Mutating a nanobody against a NifU domain protein

The starting design was a 126-residue nanobody modeled against a NIF system FeS cluster assembly NifU N-terminal domain-containing protein from Gammaproteobacteria, where it sat across a helix and a neighboring strand. Computation, not experiment, underlies every structure and every effect on binding described here.

Target sequence: MKLLKNKQHDLYNTTVMDLFYRSRYCENNNKLKGVSIECKKSDVATGSILKLICKTENNKISSARYQVYGCPYLMASAEWLCETVQGKSASQLKKLKIMDLMKILSIPTERKSIILILEDVVDGIRLQL

Starting nanobody, numbered sequentially along the chain: QVQLVESGGGLVQAGGSLRLSCAASGNYSSIGVFGWYRQTPGSQRELVATILLFRGGGAGNTNYVDSVKGRFTISGDNAKNTVYLQMSSLKPEDTAVYYCNLRTPDSDSGDILSYWGQGTQVTVSS

The binder's Ile31 and Val33 in CDR1, with Pro105 and Ile112 in CDR3, gathered around Leu127 on the target helix. In CDR2, Leu52 and Phe54 covered the target strand from Cys39 to Lys41. Hydrogen bonds and a salt bridge completed the interface. This design was the first baseline, the best design so far against which each round was judged.

Round 1 made Gly110Asp in CDR3, where the glycine backbone had hydrogen-bonded to the target's Arg126. In the model, it appeared to impair binding severely. No reliable pose emerged, but the loop may have needed glycine's small size or backbone flexibility.

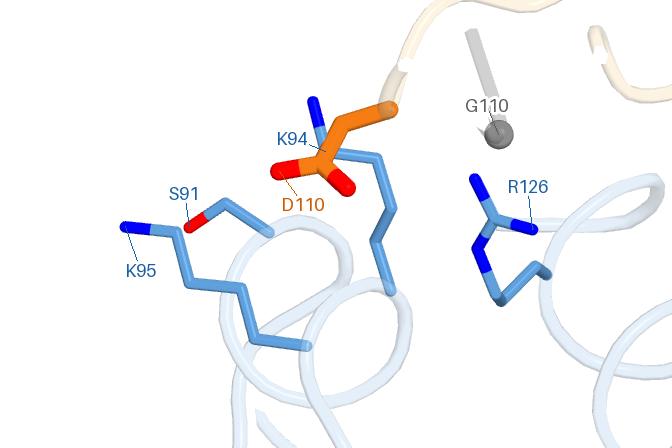
Gly110Asp laid onto the earlier pose near target Lys94 and Arg126, with the old residue gray, the new one orange and the target's residues blue. In every panel, a dashed line is a polar contact in that particular model; the text goes by what most predictions agree on, which may be fewer bonds.

Round 2 introduced Gly32Ser in CDR1, at a residue that only grazed the target's Leu127. The predicted outcome was a decline in binding. Serine grazed Leu127 too, and the binder's Ile31 gained contact with target Gly124, but its Ser30 lost a hydrogen bond to target Asp120. The added side chain may have nudged the loop.

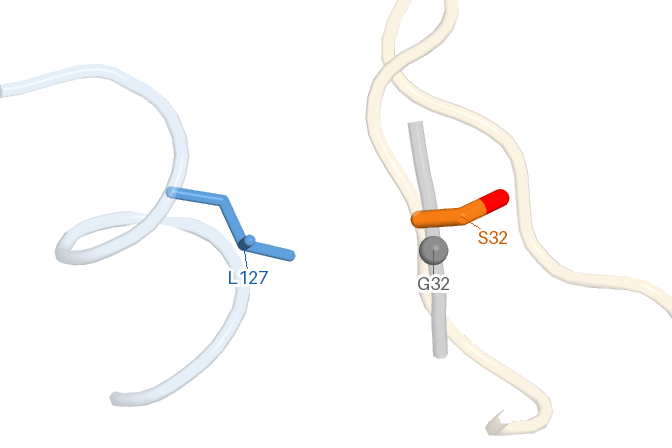
Gly32Ser beside the target's Leu127.

Round 3 paired Arg103Lys with Gly110Gln in CDR3. The arginine had hydrogen-bonded to the backbone of target Leu127, and the glycine to target Arg126. Carrying both, the binder was predicted to attach less firmly. Its placement was uncertain, and the two effects could not be separated.

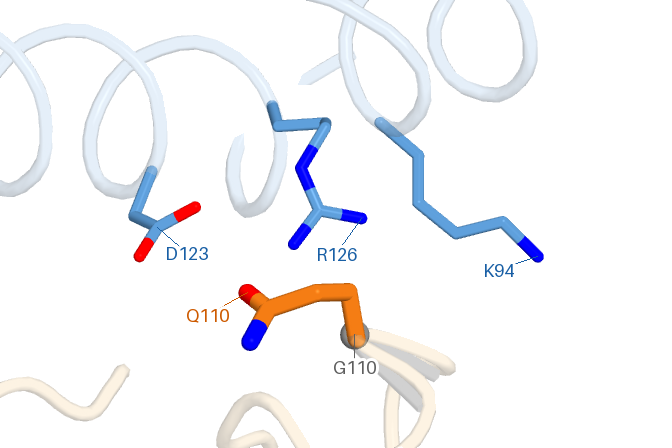
Gly110Gln with the target's Lys94, Asp123 and Arg126.

Round 4 tried Leu52Phe in CDR2, where leucine had rested against the target's Cys39. The mutation was expected to lower affinity sharply. There was no dependable pose to inspect, though a rigid aromatic ring may have been too bulky for the space beside the strand.

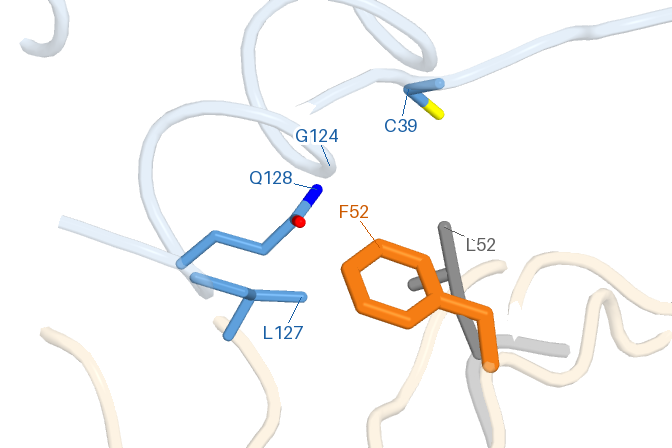
Leu52Phe among the target's Cys39, Gly124, Leu127 and Gln128.

Round 5 made Gly110Phe, replacing the glycine bonded to target Arg126. Computed affinity fell steeply, and the binder found no convincing pose. An aromatic side chain had now fared as poorly as an acidic one, suggesting that losing glycine mattered more than the replacement's chemistry.

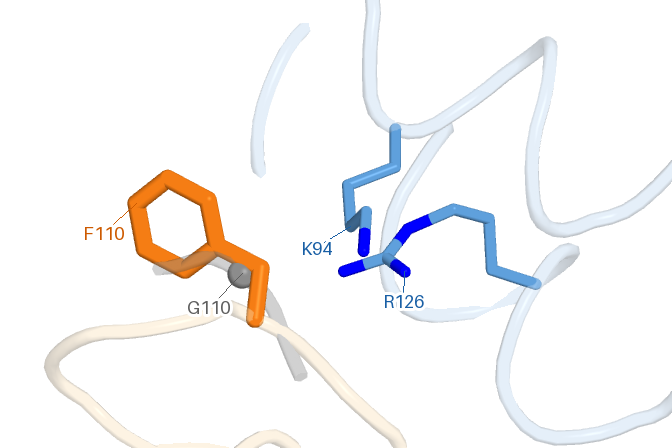
Gly110Phe near the target's Lys94 and Arg126.

Round 6 combined Ile31Arg, Phe54Gly and Gly110Thr. On the target, the isoleucine had touched Asp123 and Leu127, the phenylalanine Lys40, Lys41 and Asp120, and the glycine Arg126. As modeled, the trio appeared to weaken binding greatly and left the pose unresolved. Losing hydrophobic packing in two loops while altering the third was a plausible cause.

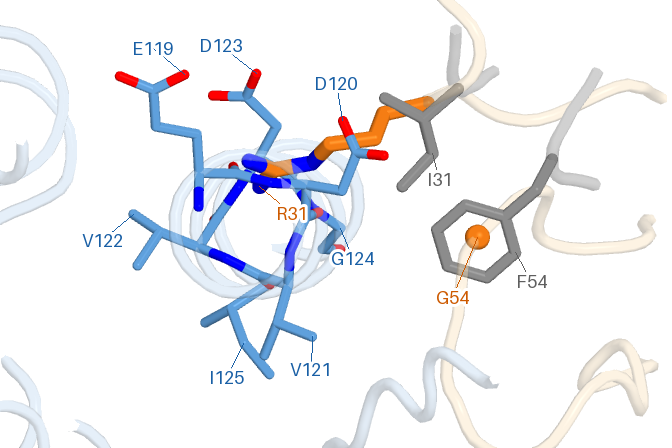
Ile31Arg and Phe54Gly laid onto the earlier pose, with target residues Glu119 through Ile125.

Round 7 introduced Phe54His, changing the ring that lay against target Lys40, Lys41 and Asp120. The predicted result was a large decline in binding, with no trustworthy pose. Histidine is more polar than phenylalanine and probably made a poorer partner for the hydrocarbon stems of the lysines.

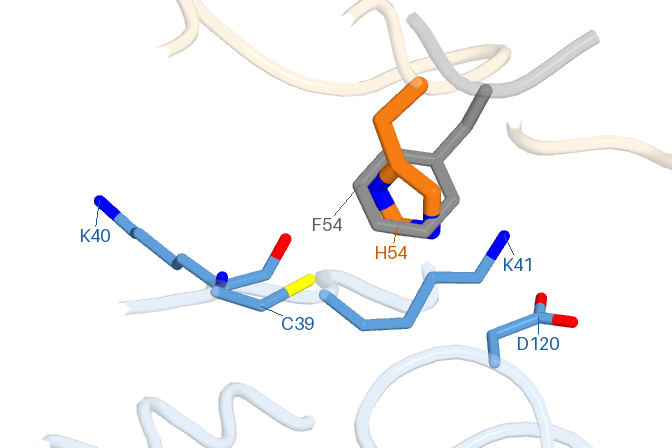
Phe54His with the target's Cys39, Lys40, Lys41 and Asp120.

Round 8 tried Val33Leu in CDR1, where valine had leaned on the target's Leu127. With it, the binder was predicted to attach far more firmly, and this became the baseline. Leucine kept that contact, while the binder's Leu52 gained packing against target Gly124 and its Asn61 against target Glu38. One more carbon may have filled the space better and settled the neighboring interface.

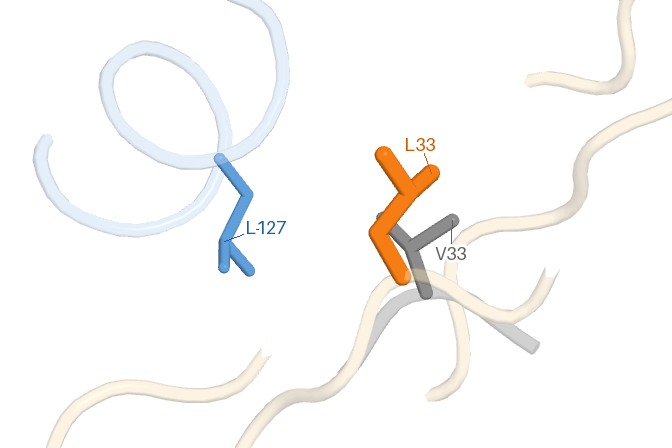
Val33Leu beside the target's Leu127.

Round 9 combined Leu52Arg, Phe54Leu and Ile112Arg. In the new baseline, Leu52 touched target Cys39 and Gly124, Phe54 touched target Cys39, Lys41 and Asp120, and Ile112 touched target Leu127. The set was expected to lower affinity greatly, and no reliable pose was found. Burying charged arginines at nonpolar contacts was probably costly, although no mutation was isolated.

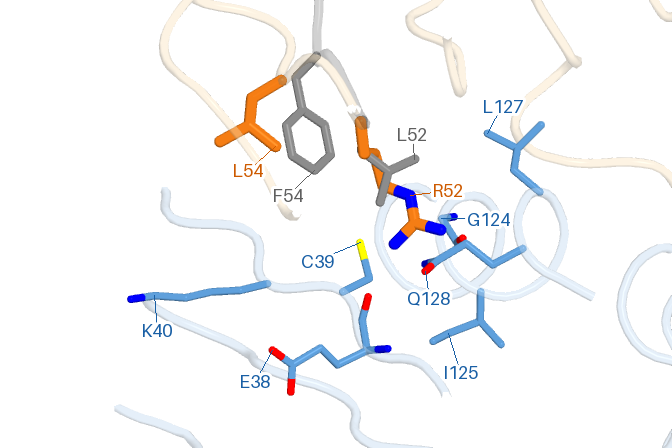
Phe54Leu and Leu52Arg laid onto the earlier pose, near target Cys39, Lys40, Gly124 and Leu127.

Round 10 paired Ile31Val with Gly32Ser. The isoleucine had packed against target Asp123 and Leu127, and the glycine had brushed Leu127. Predicted affinity was roughly preserved, and the baseline stayed. Both new residues kept those contacts. Serine's earlier penalty was not evident, perhaps because the binder's Val31 or Leu33 offset it.

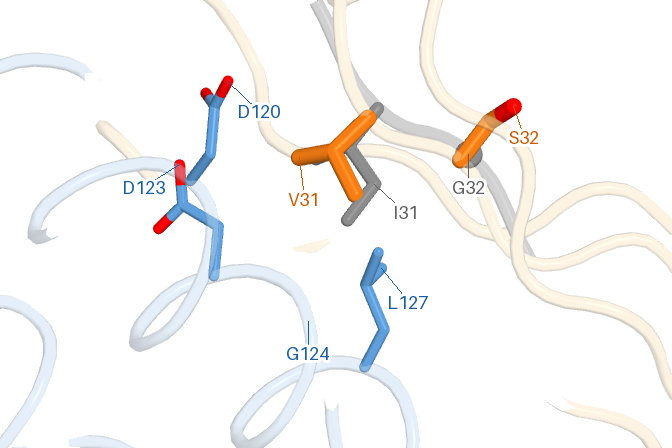
Ile31Val and Gly32Ser with the target's Asp120, Asp123, Gly124 and Leu127.

Round 11 made Ile31Val, Arg103Lys and Ser114Asp. Ile31 had lain against target Asp123 and Leu127, Arg103 had bonded to that leucine's backbone, and Ser114 in CDR3 had no lasting target contact. Together they appeared to enhance modeled binding, and all three joined the baseline. Valine kept the packing, lysine lost the hydrogen bond and only skimmed Leu127, and aspartate found no steady partner. The contacts did not explain the gain.

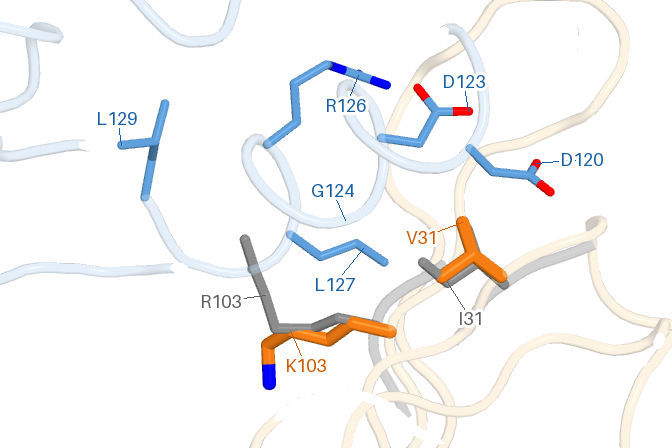
Ile31Val and Arg103Lys near the target's Asp123, Arg126 and Leu127.

Round 12 brought Ser30Pro, Gly110Lys and Ile112Tyr. The serine and glycine had hydrogen-bonded to target Asp120 and Arg126 respectively, and the isoleucine had rested on target Leu127. The computed outcome was a steep decline in binding. Tyrosine packed against Arg126 and Leu127 and bonded to the Arg126 backbone, but proline merely grazed Asp120, and lysine scarcely reached target Lys94. The new contacts apparently could not repay the lost hydrogen bonds.

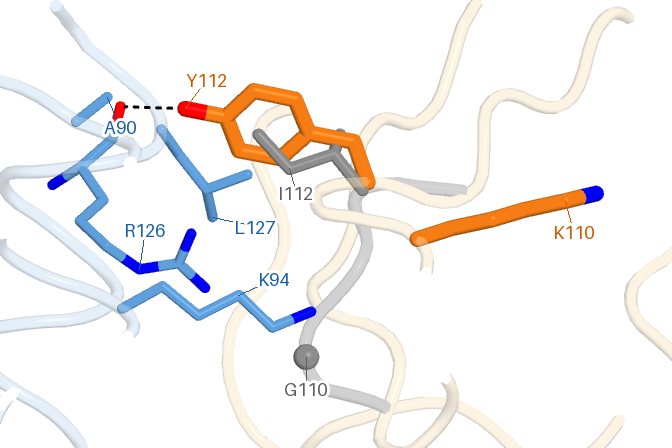
Gly110Lys and Ile112Tyr near target Lys94, Arg126 and Leu127, with the old binder laid onto the new pose.

Round 13 paired Gly32Tyr with Asp111Tyr. The glycine had brushed target Leu127, while the CDR3 aspartate had formed a salt bridge with target Lys94. Carrying both, the binder was predicted to hold less firmly. Tyr32 still made only glancing contact, and Tyr111 lay against Lys94. Loss of the charge pair was a likely cause, though either mutation could have contributed.

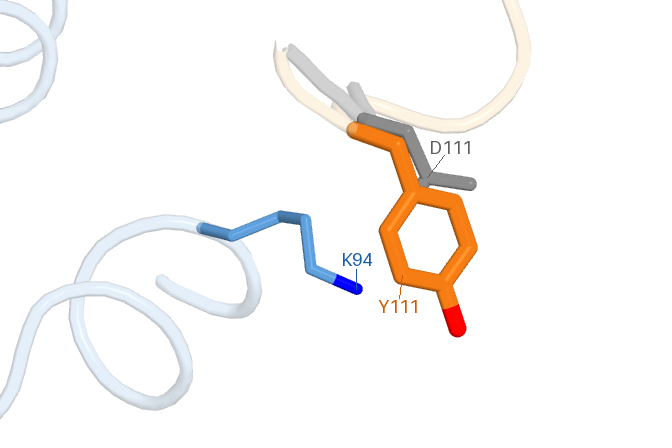
Asp111Tyr beside the target's Lys94.

Round 14 tried Asp111Trp alone, at the same salt bridge to target Lys94. It was expected to lower affinity sharply. Tryptophan packed against the lysine, as tyrosine had, suggesting that aromatic contact was no substitute for a negative charge here.

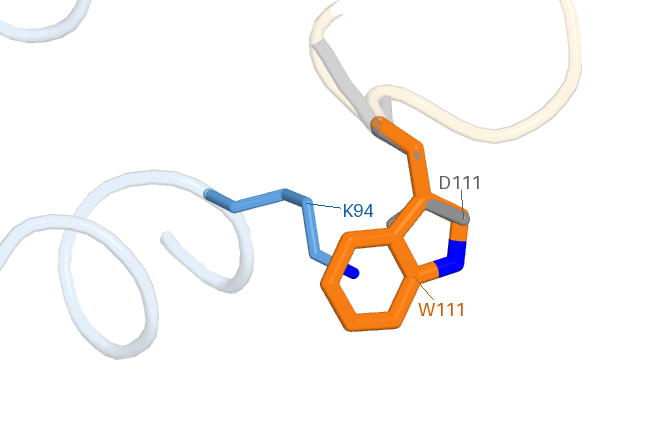
Asp111Trp beside the target's Lys94.

Round 15 combined Phe34Trp and Phe54Ile. Phe34 in CDR1 had no steady target contact, whereas Phe54 touched target Cys39, Lys40, Lys41 and Asp120. Predicted affinity climbed, and both mutations entered the baseline. Tryptophan made no lasting contact either, and isoleucine kept all the partners except Lys40. The binder's Val31 gained packing against target Asp120, its Leu52 reached target Gln128, and its Arg55 backbone bonded to target Lys41. A smaller nonpolar residue may have let CDR2 settle closer, or tryptophan may have acted indirectly.

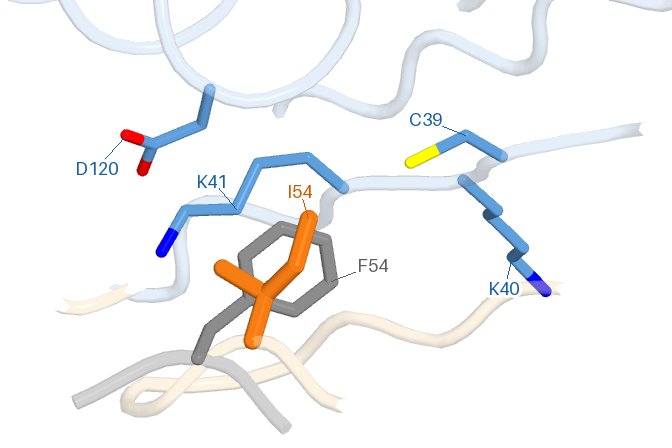
Phe54Ile with the target's Cys39, Lys40, Lys41 and Asp120.

The best design overall carried Ile31Val, Val33Leu, Phe34Trp, Phe54Ile, Arg103Lys and Ser114Asp. It was predicted to bind far better than the start, with a confidently modeled interface.

Final sequence: QVQLVESGGGLVQAGGSLRLSCAASGNYSSVGLWGWYRQTPGSQRELVATILLIRGGGAGNTNYVDSVKGRFTISGDNAKNTVYLQMSSLKPEDTAVYYCNLKTPDSDSGDILDYWGQGTQVTVSS

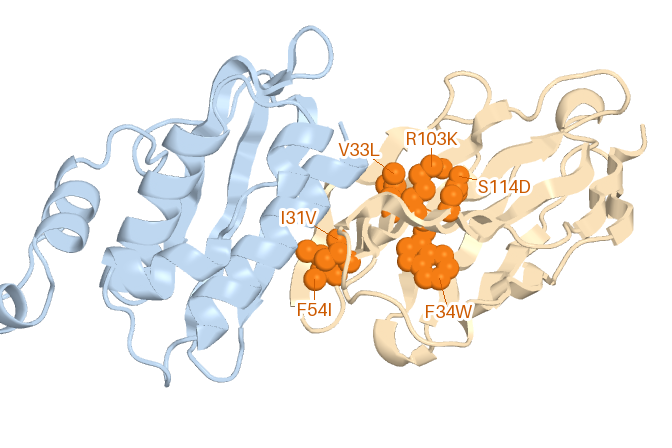
The whole final complex, with the target pale blue, the binder pale orange and side chains that differ from the start as orange spheres.

The predictions favored a nonpolar cluster around the target's Leu127, built from the binder's Val31, Leu33, Leu52, Pro105 and Ile112. Leucine at position 33 was the only gain traced to a single mutation. Along the target strand, they favored aliphatic side chains at binder positions 52 and 54, the latter alongside Trp34. The binder's Arg55, Gly57 and Ala59 added hydrogen bonds through their backbones, and its Asn61 bonded to the strand's backbone.

The favored designs also kept the binder's polar anchors: Ser30 bonded to target Asp120, Gly110 to target Arg126, and negatively charged Asp111 paired with target Lys94. The predictions argued against replacing Gly110, trading Asp111 for an aromatic residue, or placing phenylalanine at 52 or histidine at 54. On the weaker evidence of combined mutations, they also disfavored arginine at the binder's hydrophobic positions 31, 52 and 112.